Researcher: The target is an AsnC family protein from Pelagimonas varians: MTCLFVQIQCRPGTTYKVADEIALREFHSELYSTSGQYELLMKLYVPEDEDVGKYINAKLMDIDGIERTFTTLTFKAF

The starting antibody Fv, numbered sequentially along each chain, is: VH: DVQLQESGPSLVKPSQTLSLTCSVTGDYVAGGRWSWIRKFPGNRLEYMGYVNNKDSTHYNPSLKSRISITRDTSKNQYYLDLNSVTTEDTATYYCANGLYEYWGQGTLVTVSA VL: DIVLTQSPATLSVTPGNSVSLSCRASQSVGSKLHWYQQKSHESPRLLIKFADTRMSGIPSRFSGSGSGTDFTLSINSVETEDFGMYFCQQLNRLPSTFGGGTKLEIK

Modeller: Every structure and effect on binding described here is computed rather than measured.

Researcher: Heavy Arg33 lies against target Glu26, forms a salt bridge with it, and shares a backbone hydrogen bond with target Arg25. Is the heavy R33F variant predicted to bind more strongly than our baseline, the starting design?

Modeller: No, it is predicted to be far weaker, and no reliable pose emerges. Phenylalanine cannot pair with the charge on Glu26, which probably explains the loss.

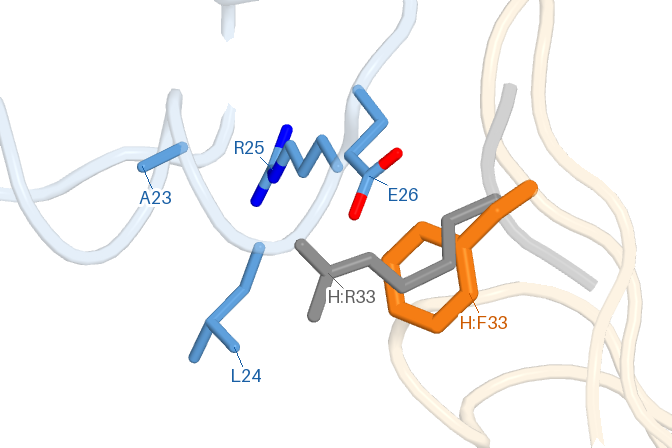
Heavy R33F, with the old side chain gray, the new one orange, and target Ala23, Leu24, Arg25 and Glu26 blue. Each close-up shows one of several predicted models, with close polar atoms joined by dashes; some don't hold up in repeat predictions, and the text doesn't count them.

Researcher: Heavy Asp27 forms a salt bridge with target Lys59, and light Phe50 rests on target Asp20, Glu21 and Leu24. Is the target expected to be bound less tightly after heavy D27E and light F50L?

Modeller: Yes, far less tightly in the prediction, with the binder's placement uncertain. Glutamate keeps the charge, so the missing aromatic ring is the likelier cause, though neither substitution is isolated.

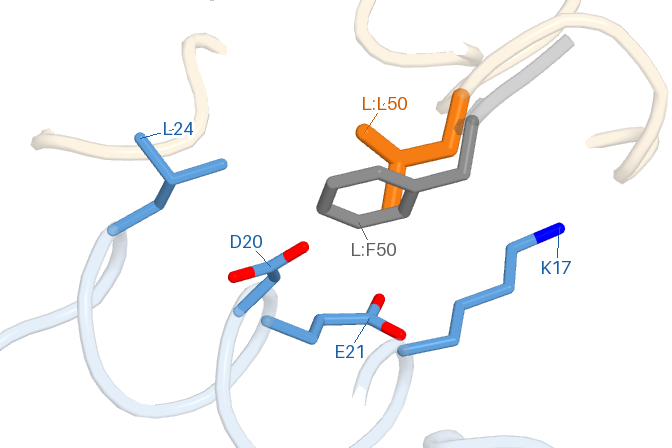
Light F50L beside target Lys17, Asp20, Glu21 and Leu24.

Researcher: Suppose light F50S alone replaces that same ring. Does the modelled binder become poorer?

Modeller: Yes, a far poorer one is predicted, again without a dependable pose. Small, polar serine presumably cannot cover the target helix as phenylalanine does.

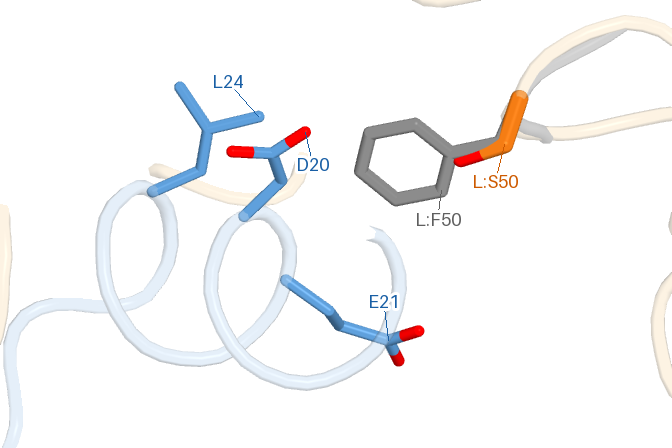
Light F50S, laid onto the earlier design's pose, with target Asp20, Glu21 and Leu24.

Researcher: Heavy Gly31 only grazes target Glu26, Phe27 and Lys59, while light Arg93 has no consistent target contact. Weaker or stronger in the prediction: the binder with heavy G31A and light R93K?

Modeller: Predicted stronger, so both substitutions enter the baseline. Heavy Ala31 brushes the same residues plus target Tyr55, light Lys93 makes no lasting contact, and heavy Gly32 gains a backbone hydrogen bond with target Glu26. Alanine may steady the loop, but the credit cannot be divided.

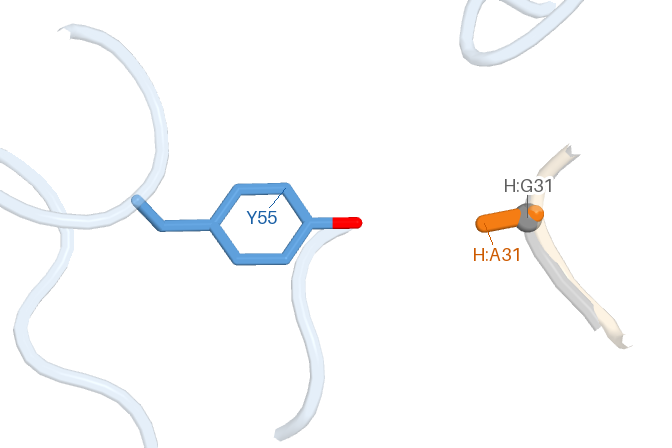
Heavy G31A near target Tyr55.

Researcher: Given those slight contacts at heavy Ala31, does heavy A31L improve computed binding?

Modeller: No, computed binding stays about the same, and alanine remains. Leucine reaches target Met1, but that contact apparently brings no net benefit.

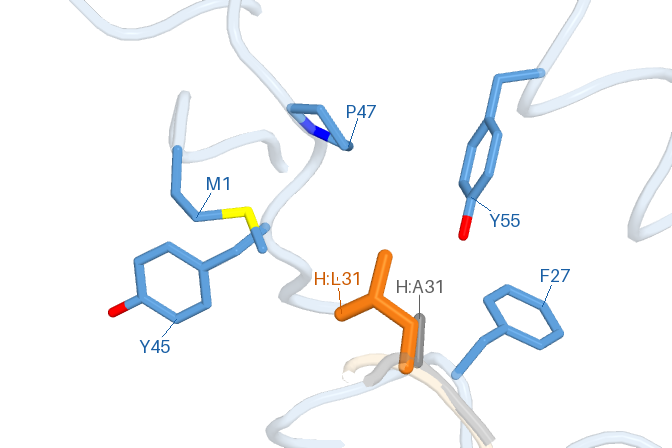
Heavy A31L among target Met1, Phe27, Tyr45, Pro47 and Tyr55.

Researcher: Heavy Tyr28 sits against target Pro47, Glu50 and Tyr55 and hydrogen-bonds to Glu50. Light Leu91 touches target Leu24. Is the variant with heavy Y28W and light L91F a stronger predicted binder than the baseline?

Modeller: No, it is predicted to be weaker. Heavy Trp28 keeps Pro47 and Tyr55 but loses Glu50, while light Phe91 still meets Leu24. Heavy Ala31 settles against target Phe27, and heavy Lys54 loses its hydrogen bond to the backbone of target Ser29. Losing the tyrosine hydroxyl may matter, though the bulkier light residue could contribute.

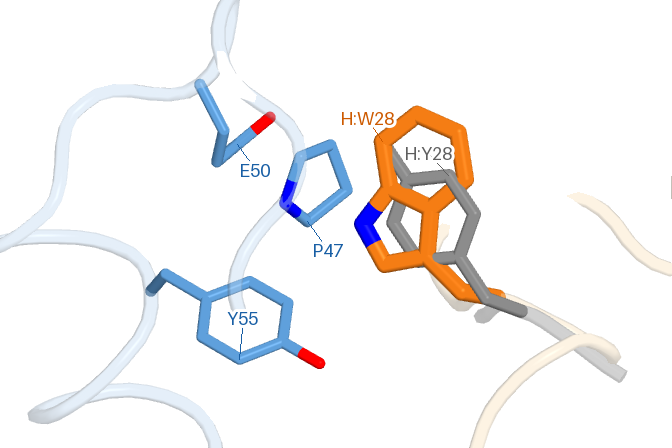
Heavy Y28W with target Pro47, Glu50 and Tyr55.

Researcher: Take heavy Tyr28 again, with its Glu50 hydrogen bond, and the lightly engaged heavy Ala31. Is the target modelled as less tightly bound after heavy Y28L and A31R?

Modeller: Yes, modelled binding is far looser, with no trustworthy pose. Leucine lacks both ring and hydroxyl, and arginine might be repelled by target Lys59. Either could be responsible.

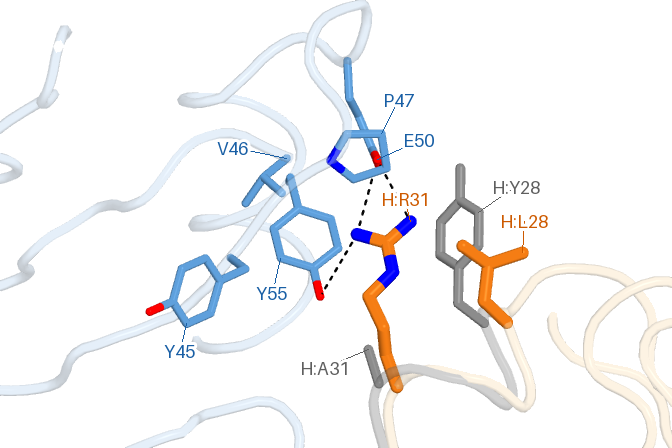
Heavy Y28L and A31R with target Tyr45, Val46, Pro47, Glu50 and Tyr55.

Researcher: Heavy Glu101, in CDR-H3, forms a salt bridge with target Arg25 but lies near the like charge of target Glu21. Suppose heavy E101Q is present. Does the predicted binder become poorer?

Modeller: No, a far better one is predicted, and it becomes the baseline. Heavy Gln101 just skims target Asp62. The salt bridge goes, as do the heavy Gly32 backbone bond and the contacts of heavy Arg33 and Leu99 with target Leu24. Removing a negative charge beside an acidic patch seems to outweigh all those losses.

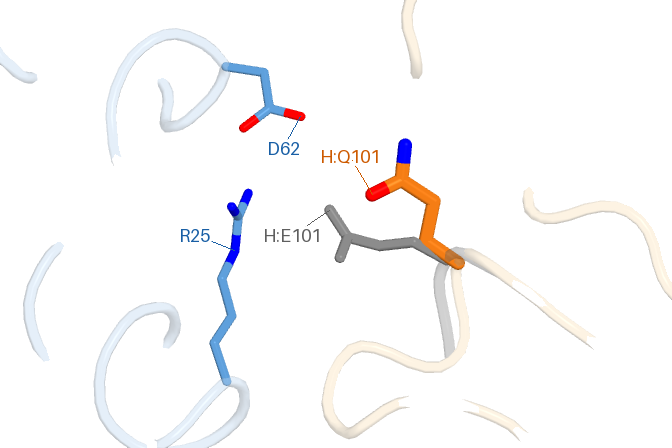
Heavy E101Q with target Arg25 and Asp62.

Researcher: Heavy Arg33 still pairs with target Glu26, and light Phe50 now covers target Lys17, Asp20, Glu21 and Leu24. Weaker or stronger, as computed: the binder with heavy R33P and light F50G?

Modeller: Far weaker as computed, and the complex is too uncertain to read contacts from. Proline removes the charge and the backbone NH, while glycine removes the whole aromatic side chain. Both plausibly hurt.

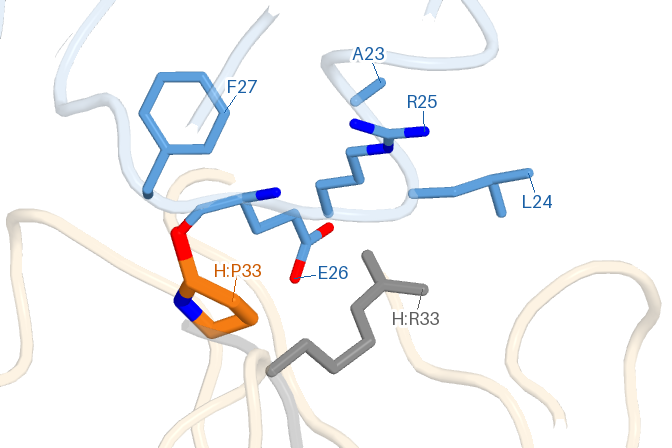
Heavy R33P beside target Ala23 through Phe27.

Researcher: Light Lys32, in CDR-L1, lies along target Asp20 and forms a salt bridge with it. Does light K32R make predicted binding better?

Modeller: No, it is predicted to bind worse. Arginine keeps the salt bridge but loses the close packing, suggesting that its broad, flat tip fits less well. Conserving charge need not conserve fit.

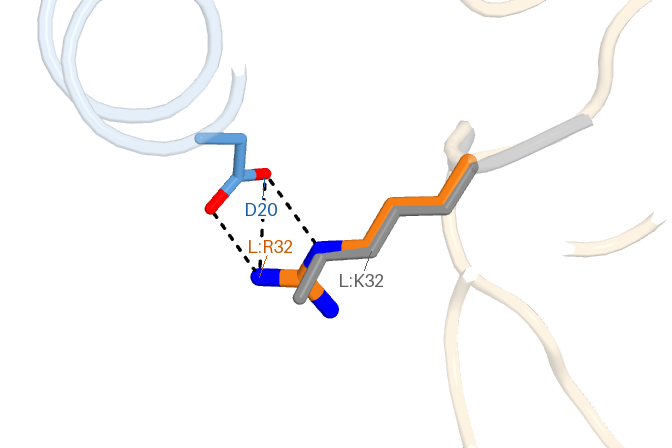
Light K32R with target Asp20.

Researcher: Heavy Asn52, in CDR-H2, touches and hydrogen-bonds to target Glu26. Is the heavy N52R variant expected to bind more strongly than the baseline?

Modeller: No, it is expected to be far weaker. Arginine contacts Glu26 and forms a salt bridge, and the heavy Gly32 backbone bond returns. However, heavy Asn53 loses its packing against Glu26 and its hydrogen bond to that residue's backbone, and heavy Lys54 lets go of target Ser29. The long side chain probably disturbs its neighbours in the loop.

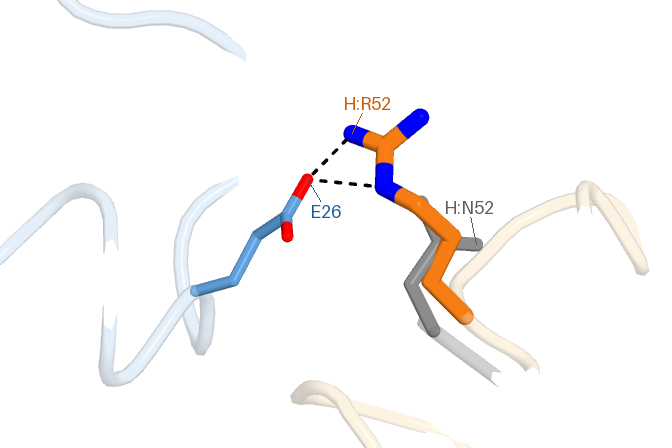
Heavy N52R with target Glu26.

Researcher: Heavy R33M and light F50D replace the arginine on target Glu26 and the ring over target Asp20 and Glu21. Will the target be held less tightly in the prediction?

Modeller: Yes, the predicted hold is far looser, and no clear binding arrangement appears. Methionine offers length without charge, and aspartate would put an acid beside two target acids. Both are likely liabilities, inseparable here.

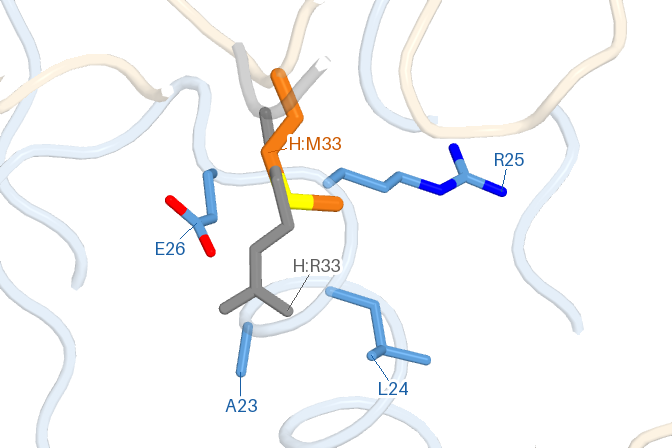
Heavy R33M with target Ala23, Leu24, Arg25 and Glu26.

Researcher: Heavy Leu99 rests against target Glu21 and Arg25, and light Leu91 against target Leu24. Suppose heavy L99Y and light L91V are present. Is a poorer binder expected?

Modeller: Yes, a poorer one is expected. Heavy Tyr99 keeps Arg25 but loses Glu21, while light Val91 still reaches Leu24. The rigid ring may fit awkwardly, or the shorter valine may fill its space less well.

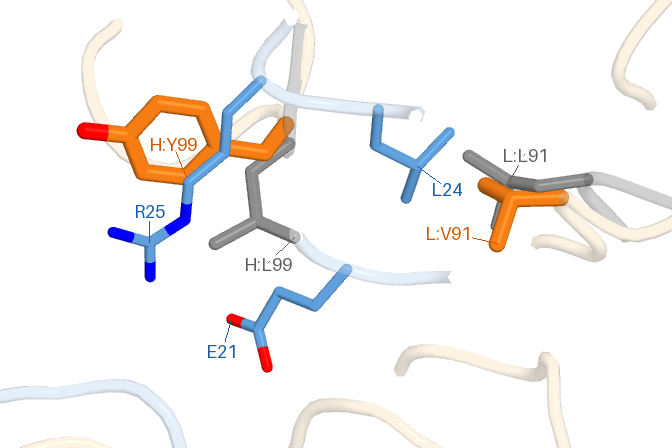
Heavy L99Y and light L91V with target Glu21, Leu24 and Arg25.

Researcher: At that same leucine, next to target Glu21 and Arg25, does heavy L99R alone improve modelled binding?

Modeller: No, modelled binding is far worse. The new arginine forms a salt bridge with target Asp62 but lies against the positively charged target Arg25. That repulsion, with the loss of a nonpolar side chain, probably costs more than the bridge supplies.

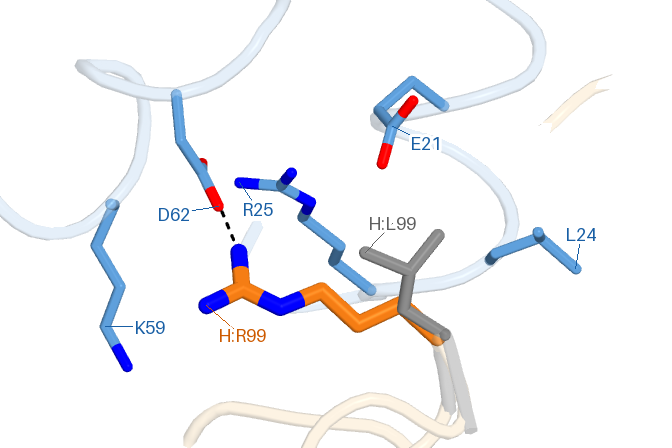
Heavy L99R among target Glu21, Leu24, Arg25, Lys59 and Asp62.

Researcher: Heavy Gly32 makes only glancing contact with target Arg25, Glu26 and Phe27. Is the prediction weaker or stronger for the binder with heavy G32D?

Modeller: Predicted weaker, despite a new salt bridge to target Lys59. The contacts do not explain this. Perhaps the loop needs glycine's flexibility, or an acid is unwelcome near Glu26.

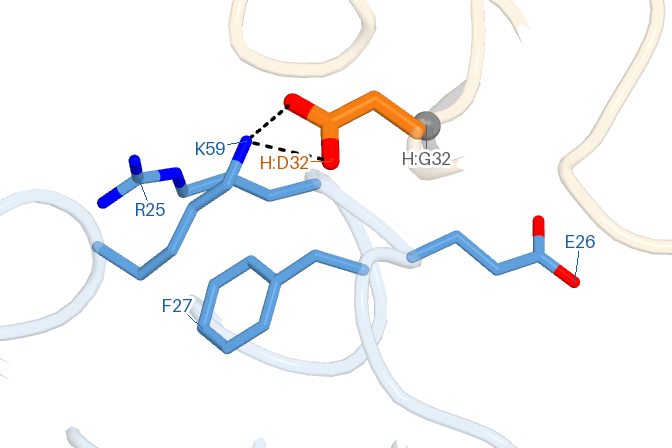
Heavy G32D with target Arg25, Glu26, Phe27 and Lys59.

Researcher: Heavy Asp55, in CDR-H2, has no stable target contact, and heavy Leu99 meets target Glu21 and Arg25. Is the variant with heavy D55G and L99I a stronger computed binder than the baseline?

Modeller: Yes, it is computed to be stronger, and both substitutions are carried forward. Heavy Ile99 keeps Arg25 and trades Glu21 for target Leu24. Heavy Gly55 stays unengaged, and heavy Lys54 loses its bond to target Ser29. The nonpolar contact with Leu24 may help, but so might removing an acid or loosening CDR-H2.

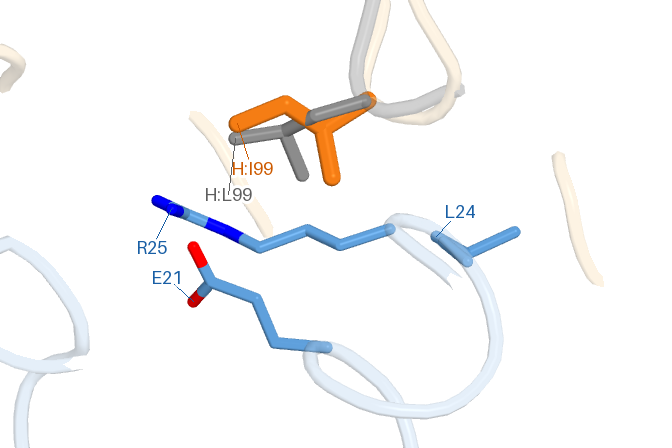
Heavy L99I with target Glu21, Leu24 and Arg25.

Researcher: Heavy Gly98 scarcely reaches target Leu24. Light Phe50 covers target Lys17, Asp20, Glu21 and Leu24, and its backbone hydrogen-bonds to Lys17. Is the target predicted to be bound less tightly after heavy G98L and light F50K?

Modeller: Yes, predicted binding is far weaker. The pose shifts, with light Lys50 keeping only a salt bridge to Glu21 and heavy Leu98 finding no steady partner. Heavy Arg33 loses its backbone bond to target Arg25 and its packing against target Glu26, and light Lys32 no longer lies snugly on target Asp20. New contacts from heavy Ala31, Gly32 and Tyr100 apparently cannot compensate. Either the missing ring or the added bulk in CDR-H3 could drive the shift.

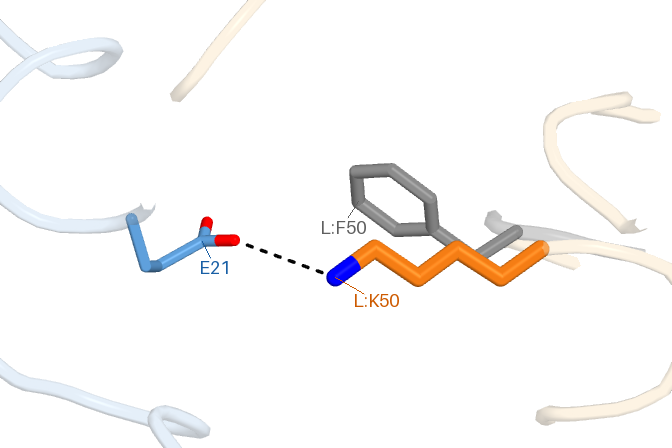
Light F50K with target Glu21, the old binder laid onto the new pose.

Researcher: Which design comes out best overall?

Modeller: The one carrying heavy G31A, D55G, L99I and E101Q with light R93K. It is predicted to bind far better than the start, with a confidently modelled interface. Its sequence is: VH: DVQLQESGPSLVKPSQTLSLTCSVTGDYVAAGRWSWIRKFPGNRLEYMGYVNNKGSTHYNPSLKSRISITRDTSKNQYYLDLNSVTTEDTATYYCANGIYQYWGQGTLVTVSA VL: DIVLTQSPATLSVTPGNSVSLSCRASQSVGSKLHWYQQKSHESPRLLIKFADTRMSGIPSRFSGSGSGTDFTLSINSVETEDFGMYFCQQLNKLPSTFGGGTKLEIK

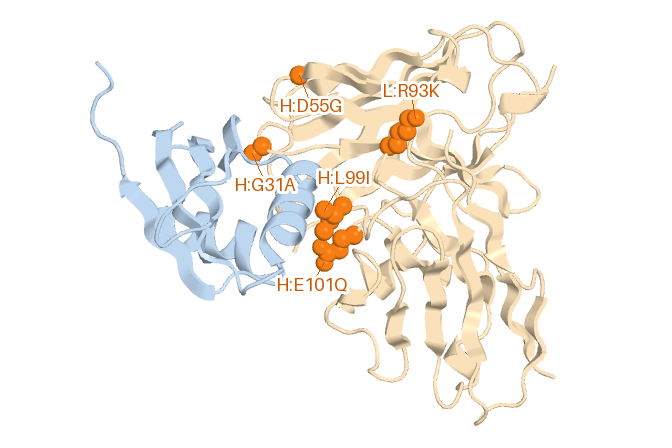
The whole final complex, with the target pale blue, the binder pale orange, and side chains that differ from the start as orange spheres.

Researcher: What does this target want from a binder?

Modeller: The predictions favor a polar network around target Glu26, built from arginine at heavy 33 and compact asparagines at heavy 52 and 53. Along the target helix bearing Lys17, Asp20, Glu21 and Leu24, they favor aromatic light Phe50, with light Asp52, Lys32 and Lys49 matching the charges. Aliphatic side chains at light 91 and heavy 99 meet Leu24. Elsewhere, heavy Tyr28 offers its ring to target Pro47 and Tyr55 and a hydrogen bond to target Glu50, while heavy Asp27 pairs with target Lys59.

The clearest predicted gain comes from neutral glutamine in place of the acid at heavy 101. The predictions disfavor arginine at heavy 52, heavy 99 or light 32, aspartate at heavy 32, and every variant lacking heavy Arg33 or light Phe50. An added salt bridge is a poor guide here, since fit and neighbouring charges appear to matter more.